Interviewer: The target is a DUF6082 family protein from Streptomyces, possibly a single domain of it: MQLLKANQLICTLSLRDRLGFVRDGDLPFFASMVMSSDVCRRYWNRFGDLRAQEAEGNERAEHFTRVLDQAARSHPQAQTTAA

The starting antibody Fv, with heavy chain (HC) and light chain (LC) each numbered sequentially, is: VH: EVQLVESGGGLVQPGGSLRLSCAASGFTSDVYFYHWVRQAPGKGLEWVASILTNINKISYADSVKGRFTISADTSKNTAYLQMNSLRAEDTAVYYCARLTTPLLSLLLGTGLKEYWGQGTLVTVSS VL: DIQMTQSPSSLSASVGDRVTITCRASQSIYNDLAWYQQKPGKAPKLLIYSASILQSGVPSRFSGSRSGTDFTLTISSLQPEDFATYYCQQDRFSTALWTFGQGTKVEIK

Folding the sequences together gives this model.
Amino acid sequence: MQLLKANQLICTLSLRDRLGFVRDGDLPFFASMVMSSDVCRRYWNRFGDLRAQEAEGNERAEHFTRVLDQAARSHPQAQTTAA
Amino acid sequence: EVQLVESGGGLVQPGGSLRLSCAASGFTSDVYFYHWVRQAPGKGLEWVASILTNINKISYADSVKGRFTISADTSKNTAYLQMNSLRAEDTAVYYCARLTTPLLSLLLGTGLKEYWGQGTLVTVSS
Amino acid sequence: DIQMTQSPSSLSASVGDRVTITCRASQSIYNDLAWYQQKPGKAPKLLIYSASILQSGVPSRFSGSRSGTDFTLTISSLQPEDFATYYCQQDRFSTALWTFGQGTKVEIK
Repeated sequence: MQLLKANQLICTLSLRDRLGFVRDGDLPFFASMVMSSDVCRRYWNRFGDLRAQEAEGNERAEHFTRVLDQAARSHPQAQTTAA
Repeated sequence: EVQLVESGGGLVQPGGSLRLSCAASGFTSDVYFYHWVRQAPGKGLEWVASILTNINKISYADSVKGRFTISADTSKNTAYLQMNSLRAEDTAVYYCARLTTPLLSLLLGTGLKEYWGQGTLVTVSS
Repeated sequence: DIQMTQSPSSLSASVGDRVTITCRASQSIYNDLAWYQQKPGKAPKLLIYSASILQSGVPSRFSGSRSGTDFTLTISSLQPEDFATYYCQQDRFSTALWTFGQGTKVEIK
């Protein structure tokens, strides 16, 4: 339903990070903004492990998924995935 | 039509308190910044405080840290500025500004919409 | 903390003149700079954000540019409605900090 929009947001941020358009220290900020969305947190709960597995062996992609995972886990409602 | 209405200004003695409100109406989006900016009579603009409601990111100017508290109630589309321990130098017109954008636009660095209220006068005088 | 130094503090110009206002940041702020116009008794109005991007509805005679930590607002042909005070302002979303320059008063001769 809205999971396609969440995928678009996360892929957009991933692409900008890979191309060097995300400034030093700003990736955590943008990750927090993305994960402030309930839909994006639901997406990450469902697909985050798969994206981390796909990132294995690529240092930049591993960093990206760690930062997004941290942002998702740090959100106050991270424990309430069924809401 | 987006409207911002500040309220809560007035005359107060030094050491007193006031609470300003900034009520927003109209278009909604994904990302909300509220800013308070003040302007003393005949002077330039001075930023006071900001809140990014999505992640509760708050910043204050050094001149007001420890005395002022910014907050927001997203259910009411309203930001607040609690002003304590007021001083004569806090006398100013206080403006509220609200920045909104879709989340995708924030990621791309485009598309911010910015609105300002008309201001509310705070006078701190014996 | 980042300080914004704006110059000149005031200027007088005639309708049709090219007007240039400068703003210097005390350290690198990338393109995180906005320009505002304020008329007496009114709230500020955003003209330019990200150093060079015109806000919707702003006339094309306004433009912004950056060279390092030096930023410039240019009005290519001054109009009677352009006399106002202009402010530069640093804004970086990740810090939620705003800093204004001192302002430049533009008076029409």

Designer: Every structure and outcome here is a computed prediction, with no binding measurements behind it.

Interviewer: What do LC F93L and LC A96M do?

Designer: The modelled interface is essentially unchanged, so the start remains the working design. In CDR-L3, LC F93 rests against target F29, which leucine only grazes, suggesting some tolerance here. Neither residue at LC 96 makes steady contact.

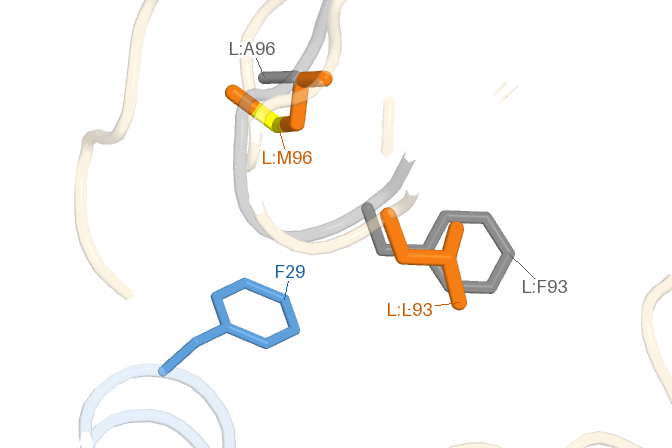
LC F93L and LC A96M with target F29, showing old side chains in gray, new ones in orange and target residues in blue. Only one of the repeated predictions is pictured each time, with dashes for its possible hydrogen bonds; the text counts only contacts that most of the models share.

Interviewer: How about HC D30G, HC L107V and LC D32P?

Designer: The modelled interface deteriorates sharply, and no reliable pose emerges. HC L107 in CDR-H3 normally nestles among target L9, L13, F30 and V34, with a backbone hydrogen bond to target R16. Valine may be too short for that hydrophobic patch, while proline cannot keep LC D32's salt bridge to target R23. HC D30 only brushes target K5.

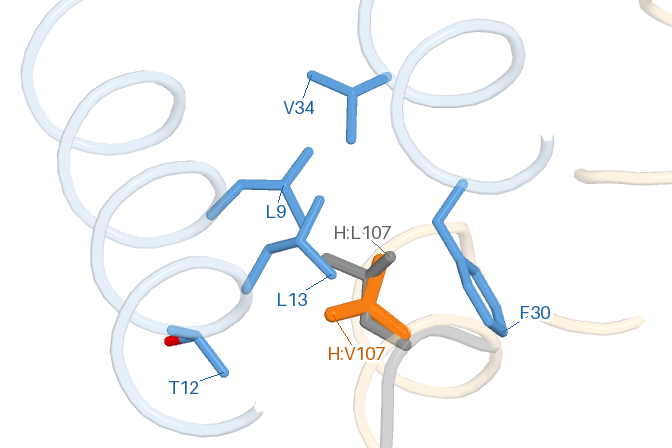
HC L107V with target L9, L13, F30 and V34.

Interviewer: And HC L106E with LC F93K?

Designer: Again the modelled interface deteriorates badly. HC L106 lies against target M33, whereas glutamate merely skims target F30, and neighboring HC L107 loses target V34. The lysine still reaches target F29. Both mutations bring charge to a greasy surface, which probably costs hydration without supplying a partner.

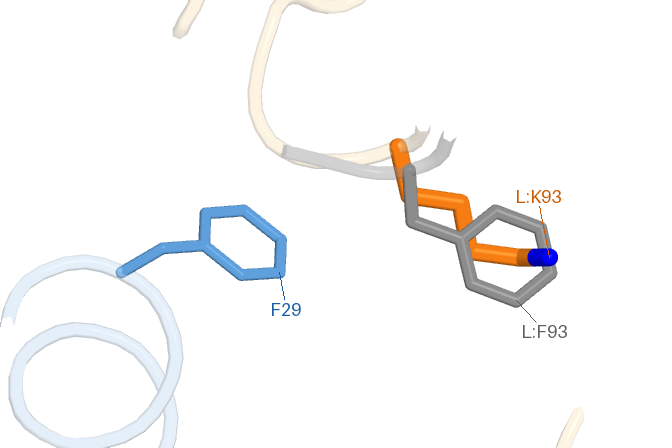
LC F93K beside target F29.

Interviewer: What happens with HC L52W, HC T100V and HC G109L?

Designer: The modelled interface improves, and this becomes the working design. In CDR-H2, tryptophan meets target F29 and M33 as leucine did, plausibly covering them more fully. HC L109 adds a light touch on target R16 and F30, while HC 100 still has no steady contact. HC K57 gains target F29 and LC S94 settles against target D26, though HC N54 loosens from target M33. No single mutation can claim the gain.

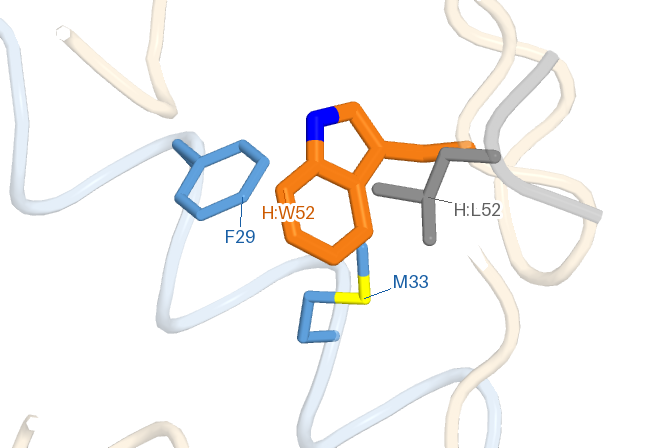
HC L52W with target F29 and M33.

Interviewer: What about HC N54H, HC L106Q and HC L107M?

Designer: They cause a severe deterioration of the modelled interface, leaving its pose uncertain. HC N54 only skirts target M33 and S36, so I suspect the leucines. Glutamine puts a polar group where HC L106 meets target M33, and flexible methionine may fit HC L107's patch less snugly.

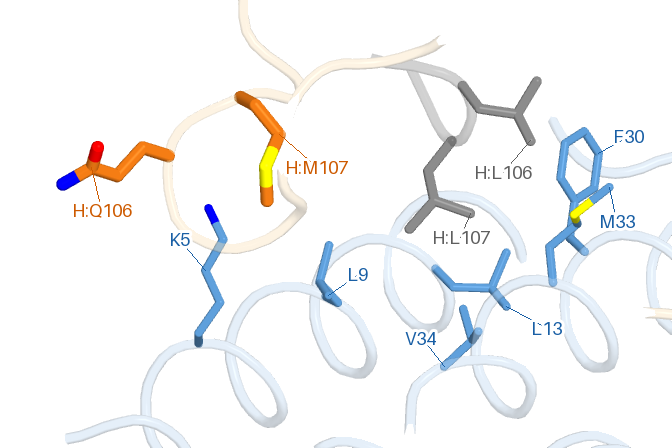
HC L107M and HC L106Q, overlaid on the earlier design's pose, with target L9, L13, F30, M33 and V34.

Interviewer: Suppose the mutations are HC N56G, HC L106F and LC F93L.

Designer: The modelled interface deteriorates. HC F106 extends from target M33 onto F29 and F30, LC L93 keeps target F29, and HC 56 stays out of steady contact. HC N54 regains target M33, but HC L107 loses target L13, and the recent gains at HC K57 and LC S94 vanish. Those losses may outweigh the ring's wider reach.

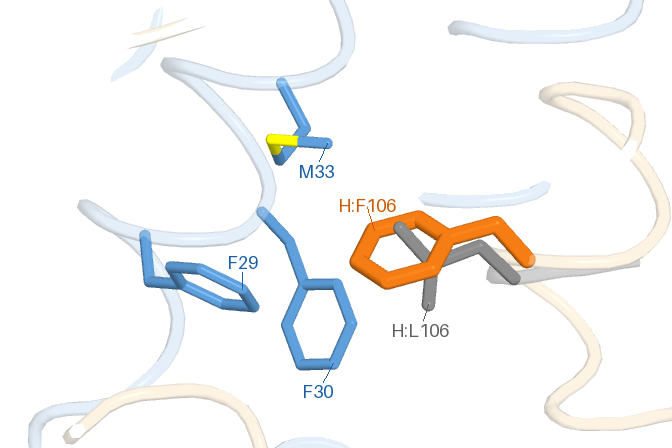
HC L106F with target F29, F30 and M33.

Interviewer: Where do HC L104F, HC L106P and LC D32N lead?

Designer: To a far poorer modelled interface, with no dependable pose. HC L104 ordinarily sits on target L9 and T12, where a ring may fit awkwardly. Proline could distort the loop facing target M33, and neutral asparagine gives up the charge pairing with target R23.

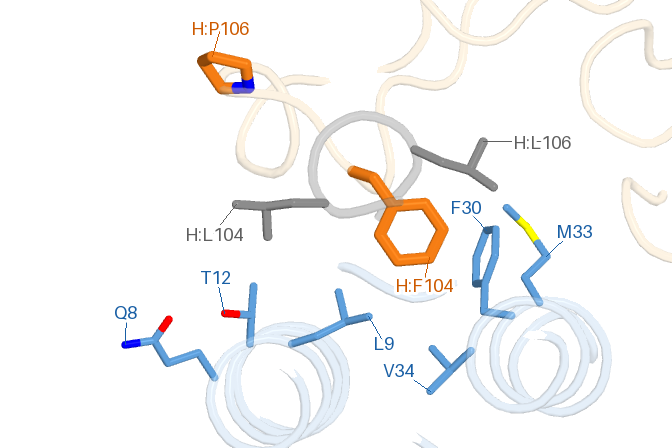
HC L104F and HC L106P with target L9, T12, F30 and M33.

Interviewer: And HC L108P together with LC F93L?

Designer: The modelled interface deteriorates steeply. HC L108 leans on target T12, but proline makes no lasting contact. HC L104 also loses that threonine, while HC L107 shifts onto it and off target V34. LC L93 hardly reaches target F29, but that was tolerated earlier, so I suspect proline reshapes CDR-H3.

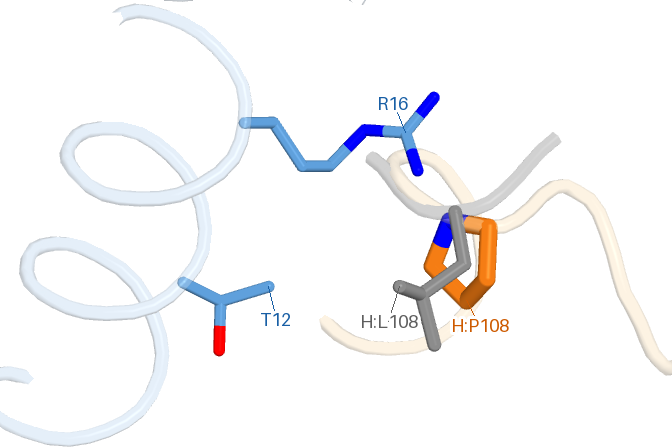
HC L108P with target T12 and R16.

Interviewer: What comes of HC T101W, HC L106F and LC L97P?

Designer: The modelled interface improves, and all three enter the working design. HC F106 again spans target F29, F30 and M33, an aromatic and sulfur-bearing surface suited to a ring, and this time HC L107 keeps target L13. HC 101 and LC 97 make no steady contact before or after, though they might shape their loops. Since HC L106F also appears in a poorer variant, its value seems to depend on context.

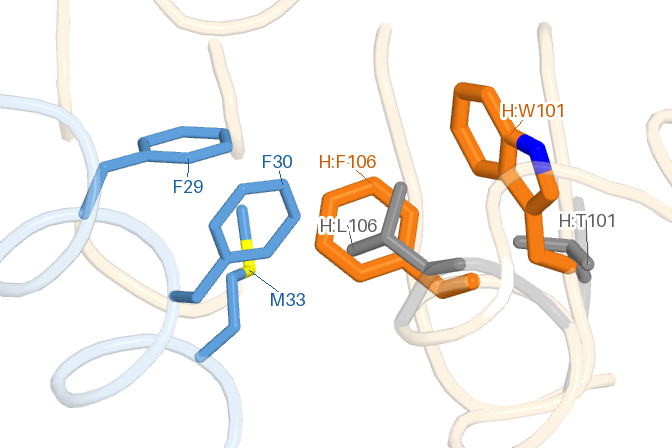
HC L106F and HC T101W with target F29, F30 and M33.

Interviewer: How do HC V31L, LC Y30N and LC R92I fare?

Designer: The modelled interface deteriorates greatly. In the CDR1 loops, HC 31 still touches target M33 and LC 30 still touches target R23. Isoleucine, however, forfeits LC R92's salt bridge to target D26, which may matter more than relieving repulsion from target R23. HC L107 and HC L109 also slip off target F30.

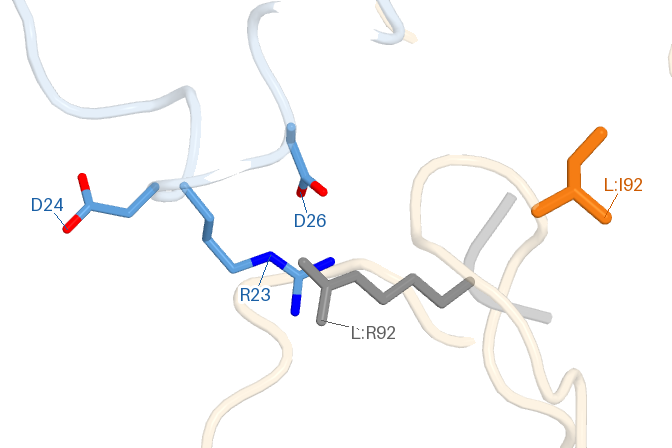
LC R92I with target R23, D24 and D26.

Interviewer: What about HC F106W, LC R92K and LC S94W?

Designer: A large deterioration of the modelled interface follows. HC W106 touches the same residues as phenylalanine. LC W94 retains serine's hydrogen bond to target D26 and contact with F29, adding F30. But lysine, despite its charge, fails to keep the salt bridge, and HC L108 and HC L109 lose target T12 and F30 respectively. Arginine's reach may matter, or the tryptophans may crowd the site.

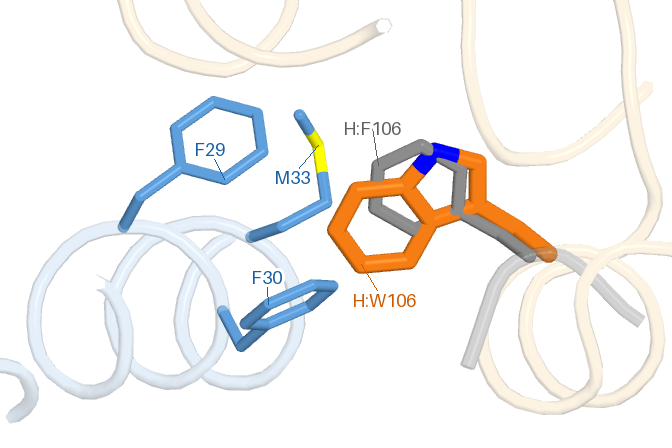
HC F106W with target F29, F30 and M33.

Interviewer: And HC L103I with HC L107E?

Designer: The modelled interface deteriorates drastically, and the binder has no convincing placement. Isoleucine changes the branching where HC L103 meets target L9. The likelier problem is glutamate, whose charge is ill suited to HC L107's hydrophobic patch.

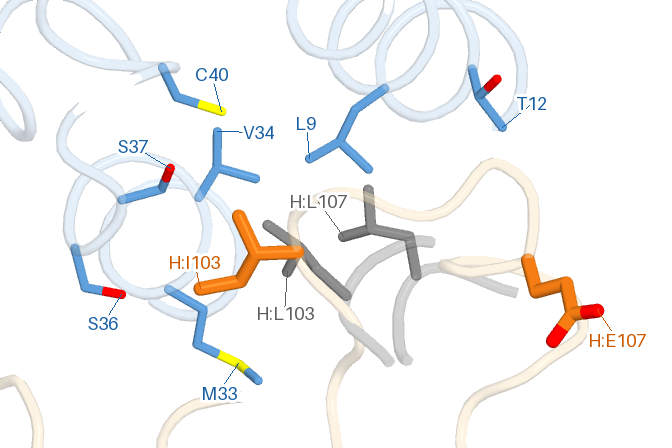
HC L103I and HC L107E with target L9, T12, M33 and V34.

Interviewer: What do HC L104F, HC L109F and LC S94P do?

Designer: The modelled interface deteriorates substantially. HC F104 keeps target L9 but loses T12. HC 109 trades target F30 for R16, and HC L107 leaves that phenylalanine too, so the rings may displace the loop. LC P94 stays on target F29 but lacks the hydrogen bond to D26.

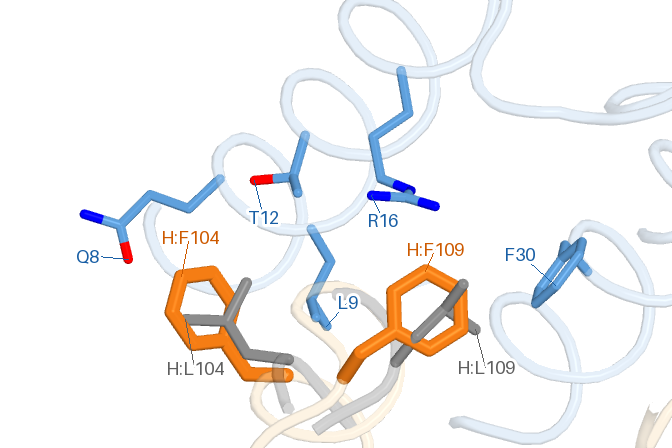
HC L104F and HC L109F with target L9, T12, R16 and F30.

Interviewer: How about HC W52L, HC N54G and HC F106L?

Designer: Here the modelled interface deteriorates heavily. HC L52 still meets target F29 and M33, but with less surface. HC 106 keeps target F30 and M33 while losing F29, and glycine gives up HC N54's contact with target M33. Thinner coverage of this helix is a plausible cause.

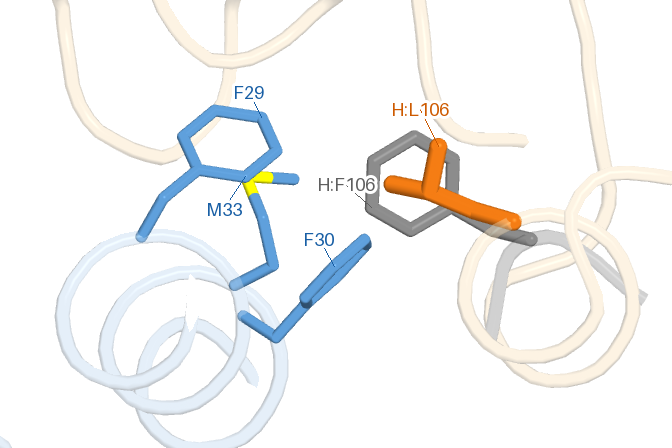
HC F106L with target F29, F30 and M33.

Interviewer: And LC D91W with LC F93Y?

Designer: The modelled interface improves, and both are kept. LC F93 by now only brushes target F29, whereas tyrosine sits firmly against it. HC N54 also gains a hydrogen bond to target S36. LC 91 has no steady contact in either form, so any contribution is probably indirect.

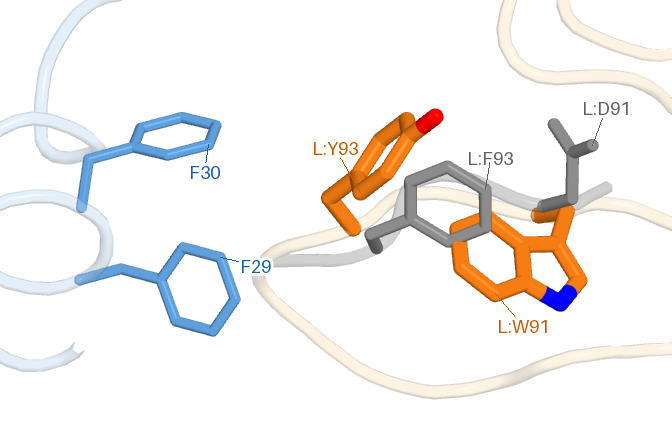
LC F93Y and LC D91W with target F29 and F30.

Interviewer: Which design is best overall?

Designer: That last one, with a confidently modelled interface far better than the start's. It carries HC L52W, T100V, T101W, L106F and G109L, plus LC D91W, F93Y and L97P: VH: EVQLVESGGGLVQPGGSLRLSCAASGFTSDVYFYHWVRQAPGKGLEWVASIWTNINKISYADSVKGRFTISADTSKNTAYLQMNSLRAEDTAVYYCARLVWPLLSFLLLTGLKEYWGQGTLVTVSS VL: DIQMTQSPSSLSASVGDRVTITCRASQSIYNDLAWYQQKPGKAPKLLIYSASILQSGVPSRFSGSRSGTDFTLTISSLQPEDFATYYCQQWRYSTAPWTFGQGTKVEIK

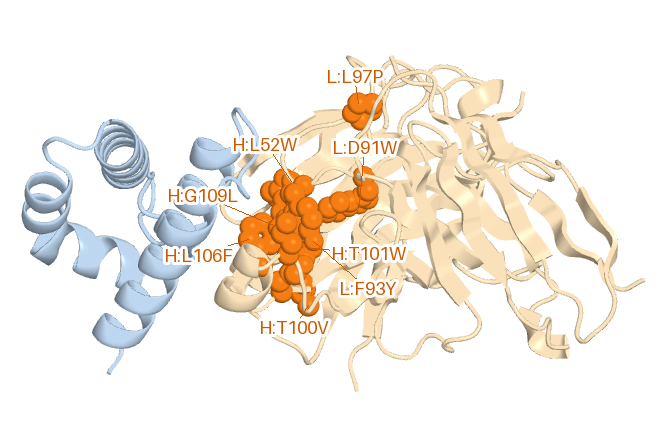
The final complex, with the target pale blue, the binder pale orange and side chains that differ from the start as orange spheres.

Interviewer: What does this target want from a binder?

Designer: The predictions favor broad hydrophobic coverage of its helices. Aromatics at HC 52, HC 106 and LC 93 gather around target F29, with HC V31 and HC I55 helping cover target M33. Leucines at HC 103, 104, 107, 108 and 109 cover target L9, T12, L13, F30 and V34.

At the polar edge, they favor LC D32 and LC Y30 against target R23, LC R92 and LC S94 against target D26, and HC N54 against target S36.

They disfavor replacing HC L107, polar or charged side chains at HC 106, phenylalanine at HC 104, proline at contact positions and losing either salt bridge. Because the mutations come in groups, these preferences remain inferences.